Substitutions in a minibinder against a YbjN domain-containing protein

A phenylalanine, presented by a β-strand among other hydrophobic side chains, marked the site studied on the target, a YbjN domain-containing protein. Acidic residues and loops bordered this patch, and the binder was a helical miniprotein of 71 residues.

Target sequence: MLSEDLVKKVKDILDGMNVRYEEGKVKDATFLISLWRTDKWDELEIDIVISPGNLVVLFSTLPVSSEGRENWLLNKNWDYNFAHFATDISGNVIVVSNIRGEDVSEELMRLSLASIIRAADDLKEAIEEESGNTIR

Starting binder sequence: MSSEDRGDFEAVLNILSKRNSPTLLQMIFGMVEDDEEKEELLELMKEYMKDNPRLKRAVDHIESEFESERR

Computed backbone of the complex, before any changes:
């Protein structure tokens, strides 16, 4: 599938889901940047990168350091069928879902987004519980 | 880098400067293979992210890794 066709397909799916996003393009890659309100996050950014290599990467970079919770993050990765925790160069926790372009469908996009949101909410809840315990 | 590429990078960096995704900066930097183009992109990143502390820190990390790999 040509990159332009894949970009259109992803955008059509998001439009059908009433998802708002900003679009940027560089080096034949397309970036779609969306903001979500979830149970635990007033504003959760989910970014979608559509590359010429027929790959769609969905991810959310969380304002949470991975330091000191590595085992928790690894164990939680059993809980999410279509996403996983990772880290970026700065040590931020990210939640990532990868879809091959030829596999993109509304159903898979929904599953990936739901997994990202659930993982992000679970981490926020865990942090809130730690804060309560740490305070007393 | 070409003037067209520079314009595209500036447009994306302007959008990102108003967000909080250090990971996108890392991904964008990784899309460039040429070291001279990477140097030009890094200077643009510094300019666009100077007023966003979290993204500025990400740019500093990217610069540190880039310099380390070239030595």
């Amino acid at each position: 599938m040509l990159s332009e066709d894949l970009v259109k397909k992803v955008k059509d799916i998001l439009d059908g889901m009433n998802v708002r996003y900003e679009e940027g393009k560089v080096k034949d890659a397309t970036f779609l940047i969306s903001l979500w309100r979830t149970d635990k996050w007033d504003e959760l950014e989910i970014d979608i990168v559509i590359s010429p290599g027929n790959l769609v990467v969905l991810f959310s970079t969380l304002p949470v350091s991975s330091e000191g919770r590595e085992n928790w993050l690894l164990n939680k990765n059993w809980d999410y069928n279509f996403a996983h925790f990772a880290t970026d160069i700065s040590g931020n926790v990210i939640v990532v879902s990868n879809i091959r372009g030829e596999d993109v469908s509304e159903e898979l996009m929904r599953l990936s987004l739901a997994s990202i949101i659930r993982a992000a909410d679970d981490l926020k809840e865990a942090i809130e519980e730690e804060s309560g315990n740490t305070i007393r | 880098m070409s003037s067209e590429d520079r314009g595209d990078f500036e447009a994306v960096l302007n959008i990102l400067s108003k967000r909080n995704s250090p990971t996108l900066l890392q991904m964008i930097f990784g899309m460039v293979e040429d070291d001279e183009e990477k140097e030009e992109l890094l200077e643009l990143m510094k300019e666009y992210m100077k007023d966003n502390p979290r993204l500025k820190r990400a740019v500093d990390h990217i610069e540190s890794e880039f310099e380390s790999e070239r030595r």

All structures and binding outcomes described here were computed predictions, and none was measured.

That phenylalanine, target F31, initially lay against binder helix 2, as did target I33, V49 and F59. Helix 1 followed the target from E22 to K27, and helix 4 met its I89 and S90. Each trial was made from, and compared with, the best design so far.

Trial 1. The predicted binding call for I15V, L16Y and R19E was a large loss. Binder I15 had rested against target E22, L16 had grazed target I33, and R19 had formed a salt bridge with E22. The variant could not be placed reliably, so its contacts were unknown, although repulsion between the new glutamate and target E22 was plausible. The starting design was retained.

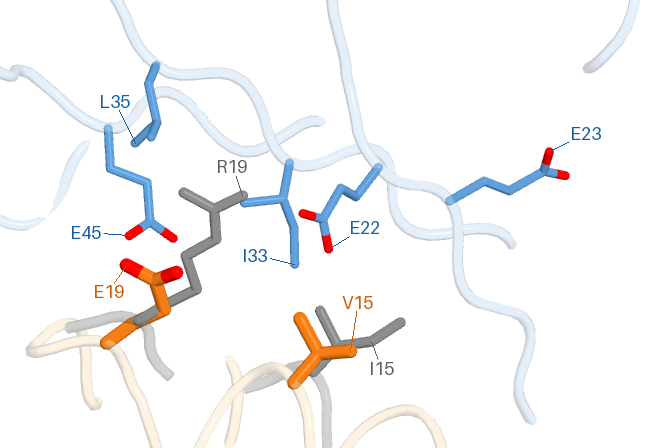
R19E and I15V, with old side chains gray and new ones orange, beside target E22, I33 and L35 in blue. Throughout, dashed lines are the polar contacts of just the one model drawn; the description keeps to bonds found in a majority of the models.

Trial 2. The computed effect of L24A on binding was positive. In helix 2, the leucine had touched target F31, I33, D47 and F59, whereas alanine kept only F59. Binder I15 and L16 now reached target I33, suggesting that less bulk let helix 1 settle closer. L24A was carried forward.

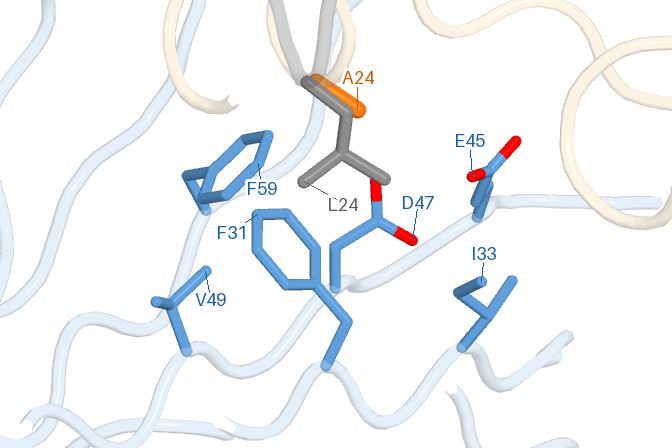
L24A among target F31, I33, D47 and F59.

Trial 3. The L16T change was predicted to hurt binding. The helix 1 leucine had leaned on target I33, which the shorter, more polar threonine scarcely reached. New helix 2 contacts apparently did not compensate, and leucine was kept.

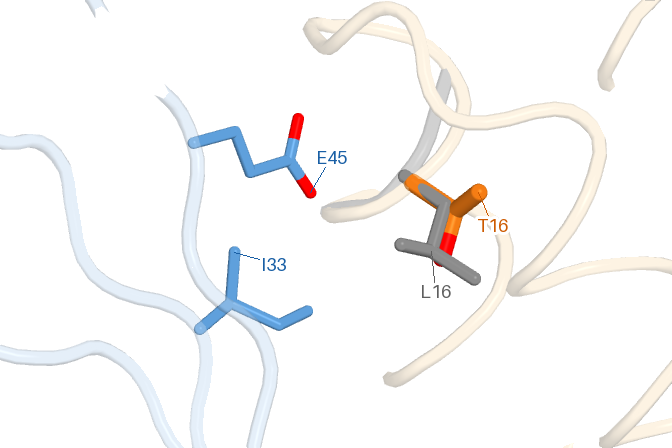
L16T near target I33 and E45.

Trial 4. With V12L and Q26E engineered in, the binder was modelled as a tighter partner. Binder L12 kept target G24 and V26 and extended to F31. Binder E26 preserved a hydrogen bond to the target I89 backbone, despite lying near acidic D88. Better hydrophobic coverage may have helped, but neither substitution was isolated. Both were carried forward.

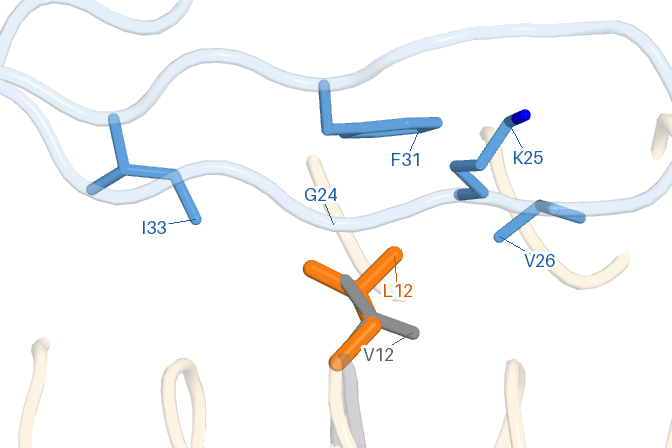
V12L facing target G24, V26 and F31.

Trial 5. The predicted call for D8Y, P22E and E26L was a loss of binding, and none was kept. Binder Y8 still touched target K25, but L26 gave up the hydrogen bond to target I89. The new glutamate hydrogen-bonded to target N92 while bringing like charge near D88. Its neighbour, binder T23, lost contacts with target T61 and D88, a possible cause.

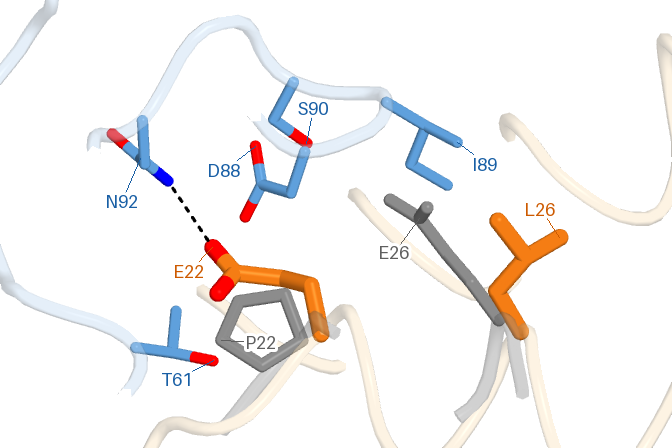
E26L and P22E near target D88, I89 and N92.

Trial 6. The modelled effect of D5E, R19K and M31A on binding was neutral. Both charge-conserving substitutions preserved their salt bridges, to target K27 and E22 respectively. Binder A31 no longer reached target A29 or F31, perhaps offset by binder M27 meeting target F31 and V57. The set was not adopted.

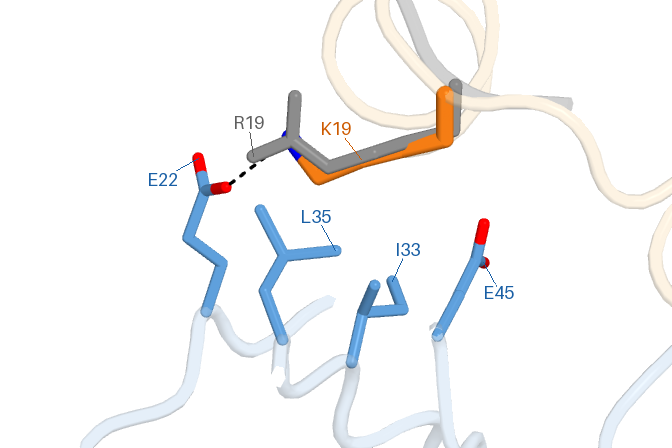
R19K beside target E22, I33, L35 and E45.

Trial 7. The I15M and H61N changes were predicted to be neutral for binding and were set aside. Methionine extended from target E22 to E23 and I33, although other helix 1 contacts lapsed. In helix 4, asparagine kept the hydrogen bond to target S90 but left I89. Gains and losses seemed to balance.

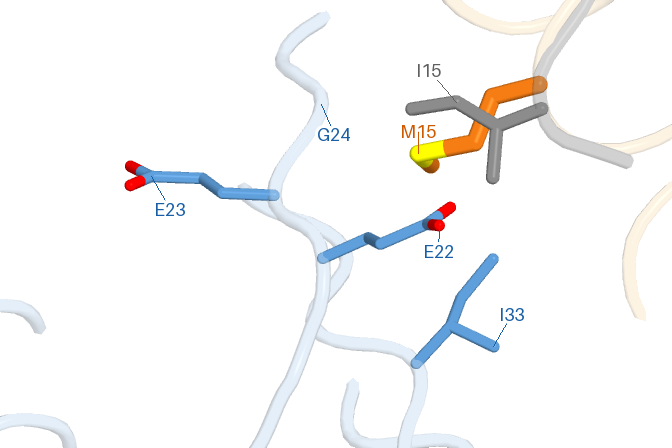
I15M alongside target E22, E23 and I33.

Trial 8. With P22L and R54M, the binder was expected to be a far looser partner, and both were discarded. Leucine, like proline, only skimmed the target. Methionine lost the helix 4 arginine's contact with target P63 and its hydrogen bond to N92. Binder S21 and T23 also lost hydrogen bonds to target T61 and D88, respectively, suggesting a disturbance where helix 2 began.

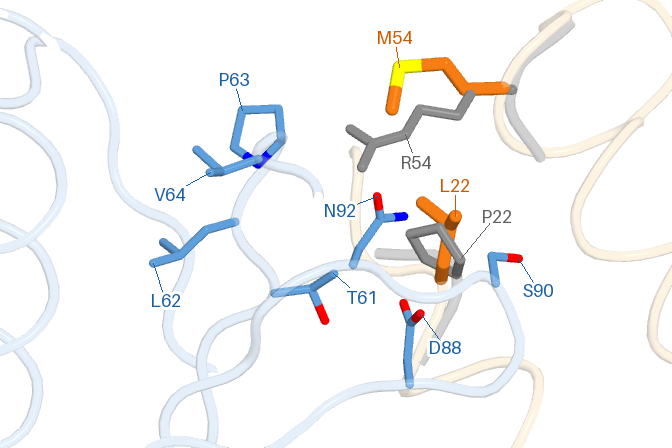
P22L and R54M near target T61, P63, D88 and N92.

Trial 9. The computed binding call for I28V and M31F was a gain. Valine preserved the contacts with target V26 and F31. The new helix 2 phenylalanine kept methionine's partners, target V26, A29 and F31, and added V49 and S51. Its ring plausibly filled this largely hydrophobic surface better, though the substitutions were not separated. Both were carried forward.

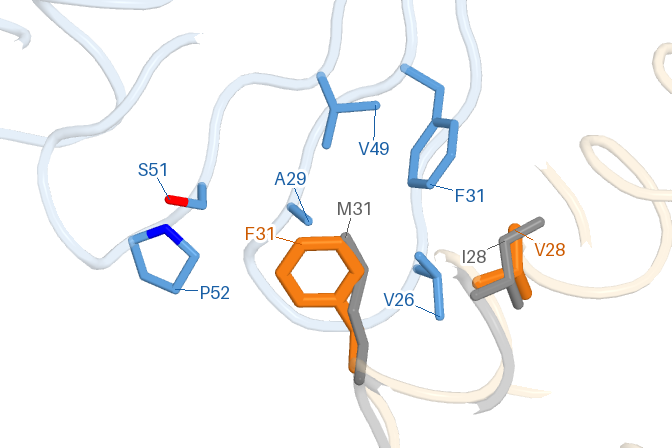
M31F and I28V against target V26, F31, V49 and S51.

Trial 10. The predicted effect of L12I and H61D on binding was neutral. Isoleucine met target G24, V26 and F31 as leucine had, while aspartate reproduced histidine's contact with target I89 and hydrogen bond to S90. The replacements appeared equivalent and were not retained.

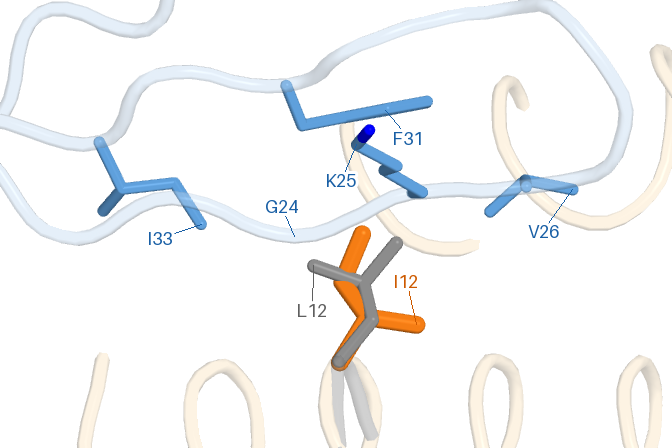
L12I facing target G24, V26 and F31.

Trial 11. The R19Y, A58G and H61D changes were predicted to help binding, and all were carried forward. In the loop after helix 1, tyrosine lay across target I33, L35 and E45 and hydrogen-bonded to E22, whose salt bridge passed to binder K18. Position 58 remained marginal, and binder I62 gained target I89. Because H61D had accompanied a neutral result, the rearrangement around target E22 was a plausible but unproven explanation.

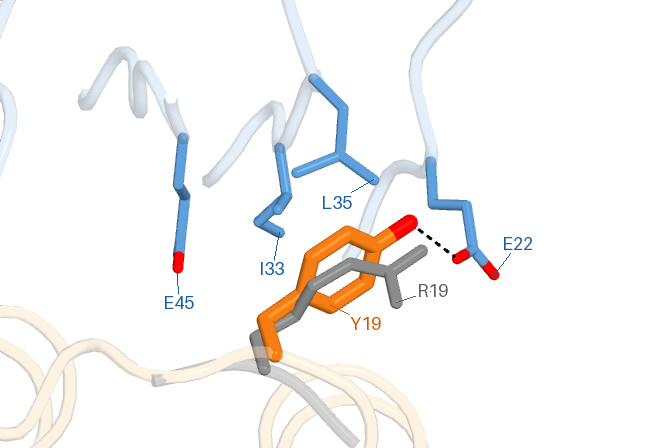
R19Y beside target E22, I33, L35 and E45.

Trial 12. With K18L, A24G and F31Y, the binder was modelled as a looser partner. Leucine abolished the salt bridge to target E22, which also lost its hydrogen bond from binder Y19. Glycine hardly reached target F59, and the new tyrosine lacked the contact with target S51. Any of these could have contributed, and none of the substitutions was kept.

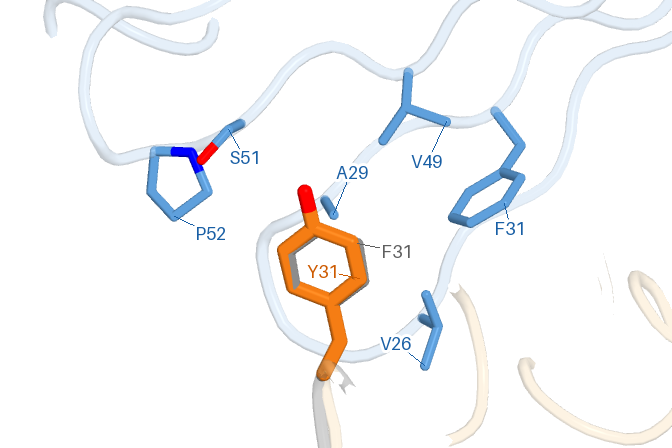
Binder F31Y among target A29, F31, V49 and S51.

Trial 13. The predicted binding call for L12M, A24F and E65L was a loss, and the set was dropped. Binder F24 spread over target F31, I33, D47, V49 and F59, and L65 met target I89. However, helix 1 lost contacts with target G24, K25, V26 and I33. As with the original leucine, bulk at position 24 may have propped that helix away.

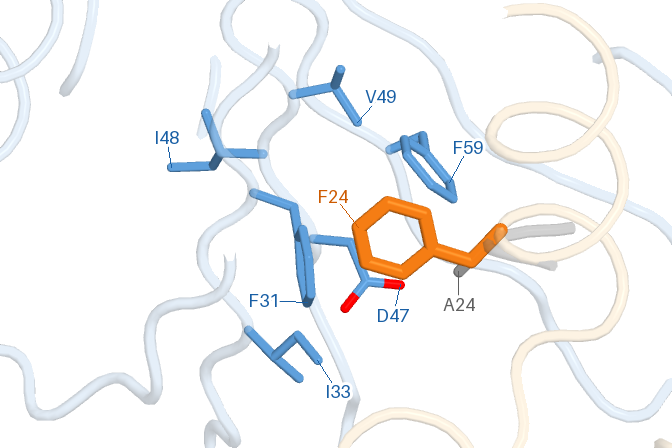
A24F among target F31, I33, D47, V49 and F59.

Trial 14. The computed effect of Y19G, N20K and N52R on binding was neutral. Glycine surrendered the tyrosine's contacts with target E22, I33 and L35, and binder K18 lost its salt bridge. Binder K20 formed a new one with target E43, possibly compensating, while position 52 made no lasting contact. The best design so far stood.

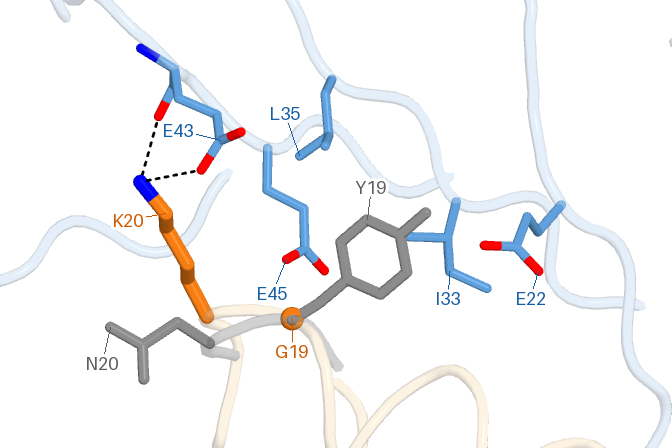
Y19G and N20K near target E22, E43 and E45.

Trial 15. The E65V change was predicted to be neutral for binding and was not kept. Glutamate and valine each merely brushed target I89, so this helix 4 position was probably too peripheral for its charge to matter.

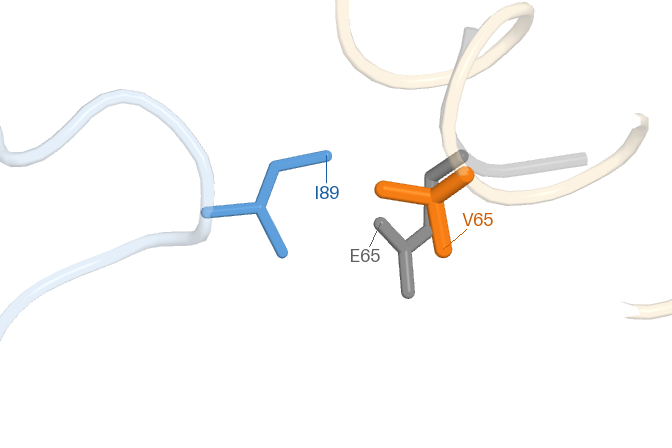
E65V near target I89.

Trial 16. With F9L and A24G, the binder was expected to be an essentially unchanged partner, and neither was adopted. Leucine replaced phenylalanine against target V26, while glycine largely withdrew from target F59. This apparent tolerance of glycine pointed to K18L or F31Y as the likelier liability in trial 12.

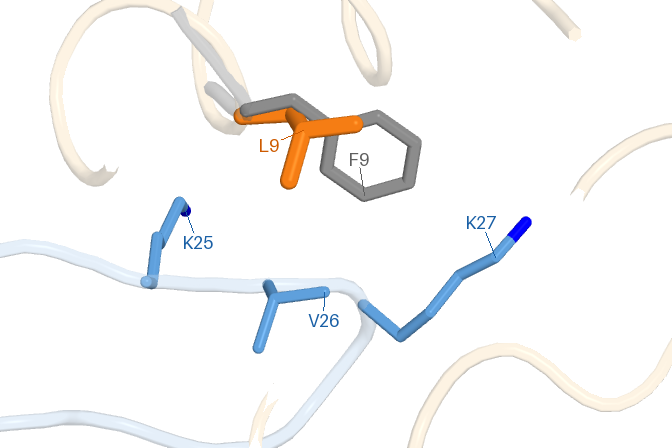
F9L alongside target K25, V26 and K27.

Trial 17. The modelled binding call for L12V, M27E and F31W was a loss. Binder M27 had covered target F31, V49, V57 and F59, but glutamate retained only F59, consistent with charge suiting this patch poorly. Valine also fell short of target F31, and tryptophan missed target S51, so the cause remained unresolved. All were discarded.

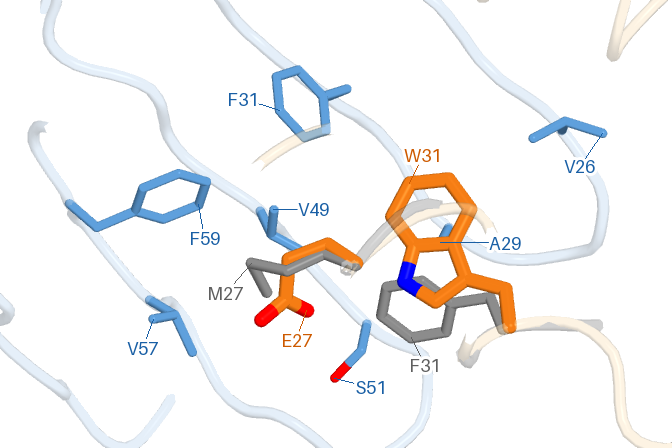
Binder F31W and M27E against target F31, V49, V57 and F59.

Trial 18. The predicted effect of K18A, P22H and R54Y on binding was negative, and none was retained. Alanine removed the salt bridge to target E22, and tyrosine kept target N92 but lost L62 and P63. Histidine gained hydrogen bonds to target S90 and N92, yet binder T23 lost contacts with target T61 and D88, as it had whenever the proline was replaced.

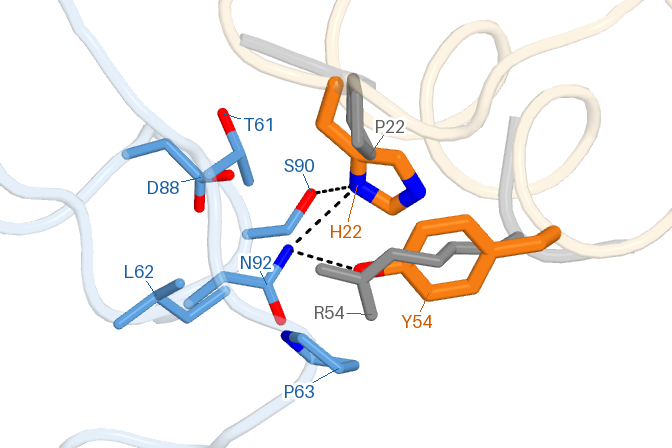
R54Y and P22H near target P63, D88, S90 and N92.

Trial 19. The L16A and F31W changes were predicted to hurt binding severely and were rejected. Alanine scarcely reached target I33, tryptophan again missed target S51, and binder M27 left target F31. Shortening position 16 echoed trial 3, although the larger ring may also have fitted poorly.

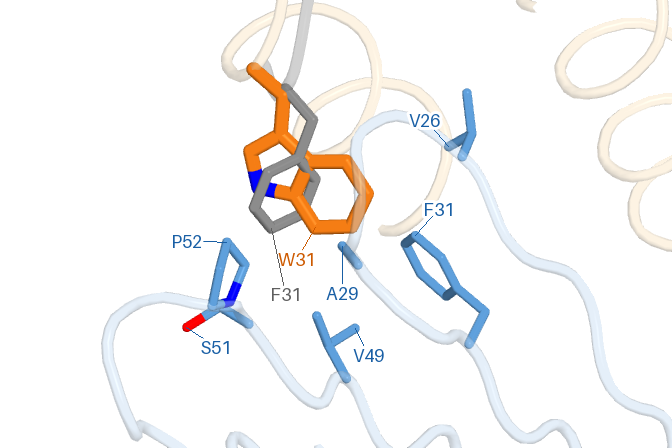
Binder F31W among target A29, F31, V49 and S51.

The best design overall came from trial 11 and carried V12L, R19Y, L24A, Q26E, I28V, M31F, A58G and H61D. It was predicted to bind far better than the starting design, with a confidently modelled interface.

Final binder sequence: MSSEDRGDFEALLNILSKYNSPTALEMVFGFVEDDEEKEELLELMKEYMKDNPRLKRGVDDIESEFESERR

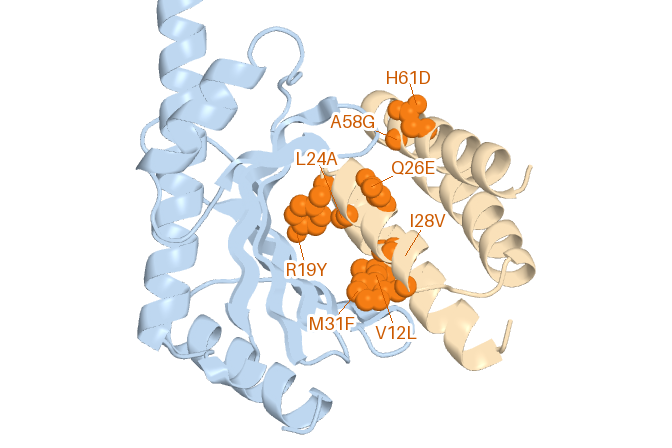
The final complex, with the target pale blue, the binder pale orange and side chains differing from the start as orange spheres.

The predictions favored a closely fitted hydrophobic core over the target's strands. Single substitutions supported a small side chain at binder position 24 and leucine at 16, against target I33. Combined substitutions suggested leucine or isoleucine at 12, methionine at 27 and phenylalanine at 31, all converging on target F31.

Around that core, the favored binder kept P22 beside T23, which hydrogen-bonded to target T61 and D88. It also placed K18 and Y19 against target E22, and R54 against target L62, P63 and N92. Binder positions 9, 61 and 65 appeared more permissive.

The predictions disfavored shortening binder L16. With less certainty, because other substitutions came alongside, they also argued against replacing P22 or R54, bulk at 24, acidic residues at 19 or 27, and tyrosine or tryptophan at 31. They tended to favor a larger side chain only where its neighbours could keep their own hold on the target.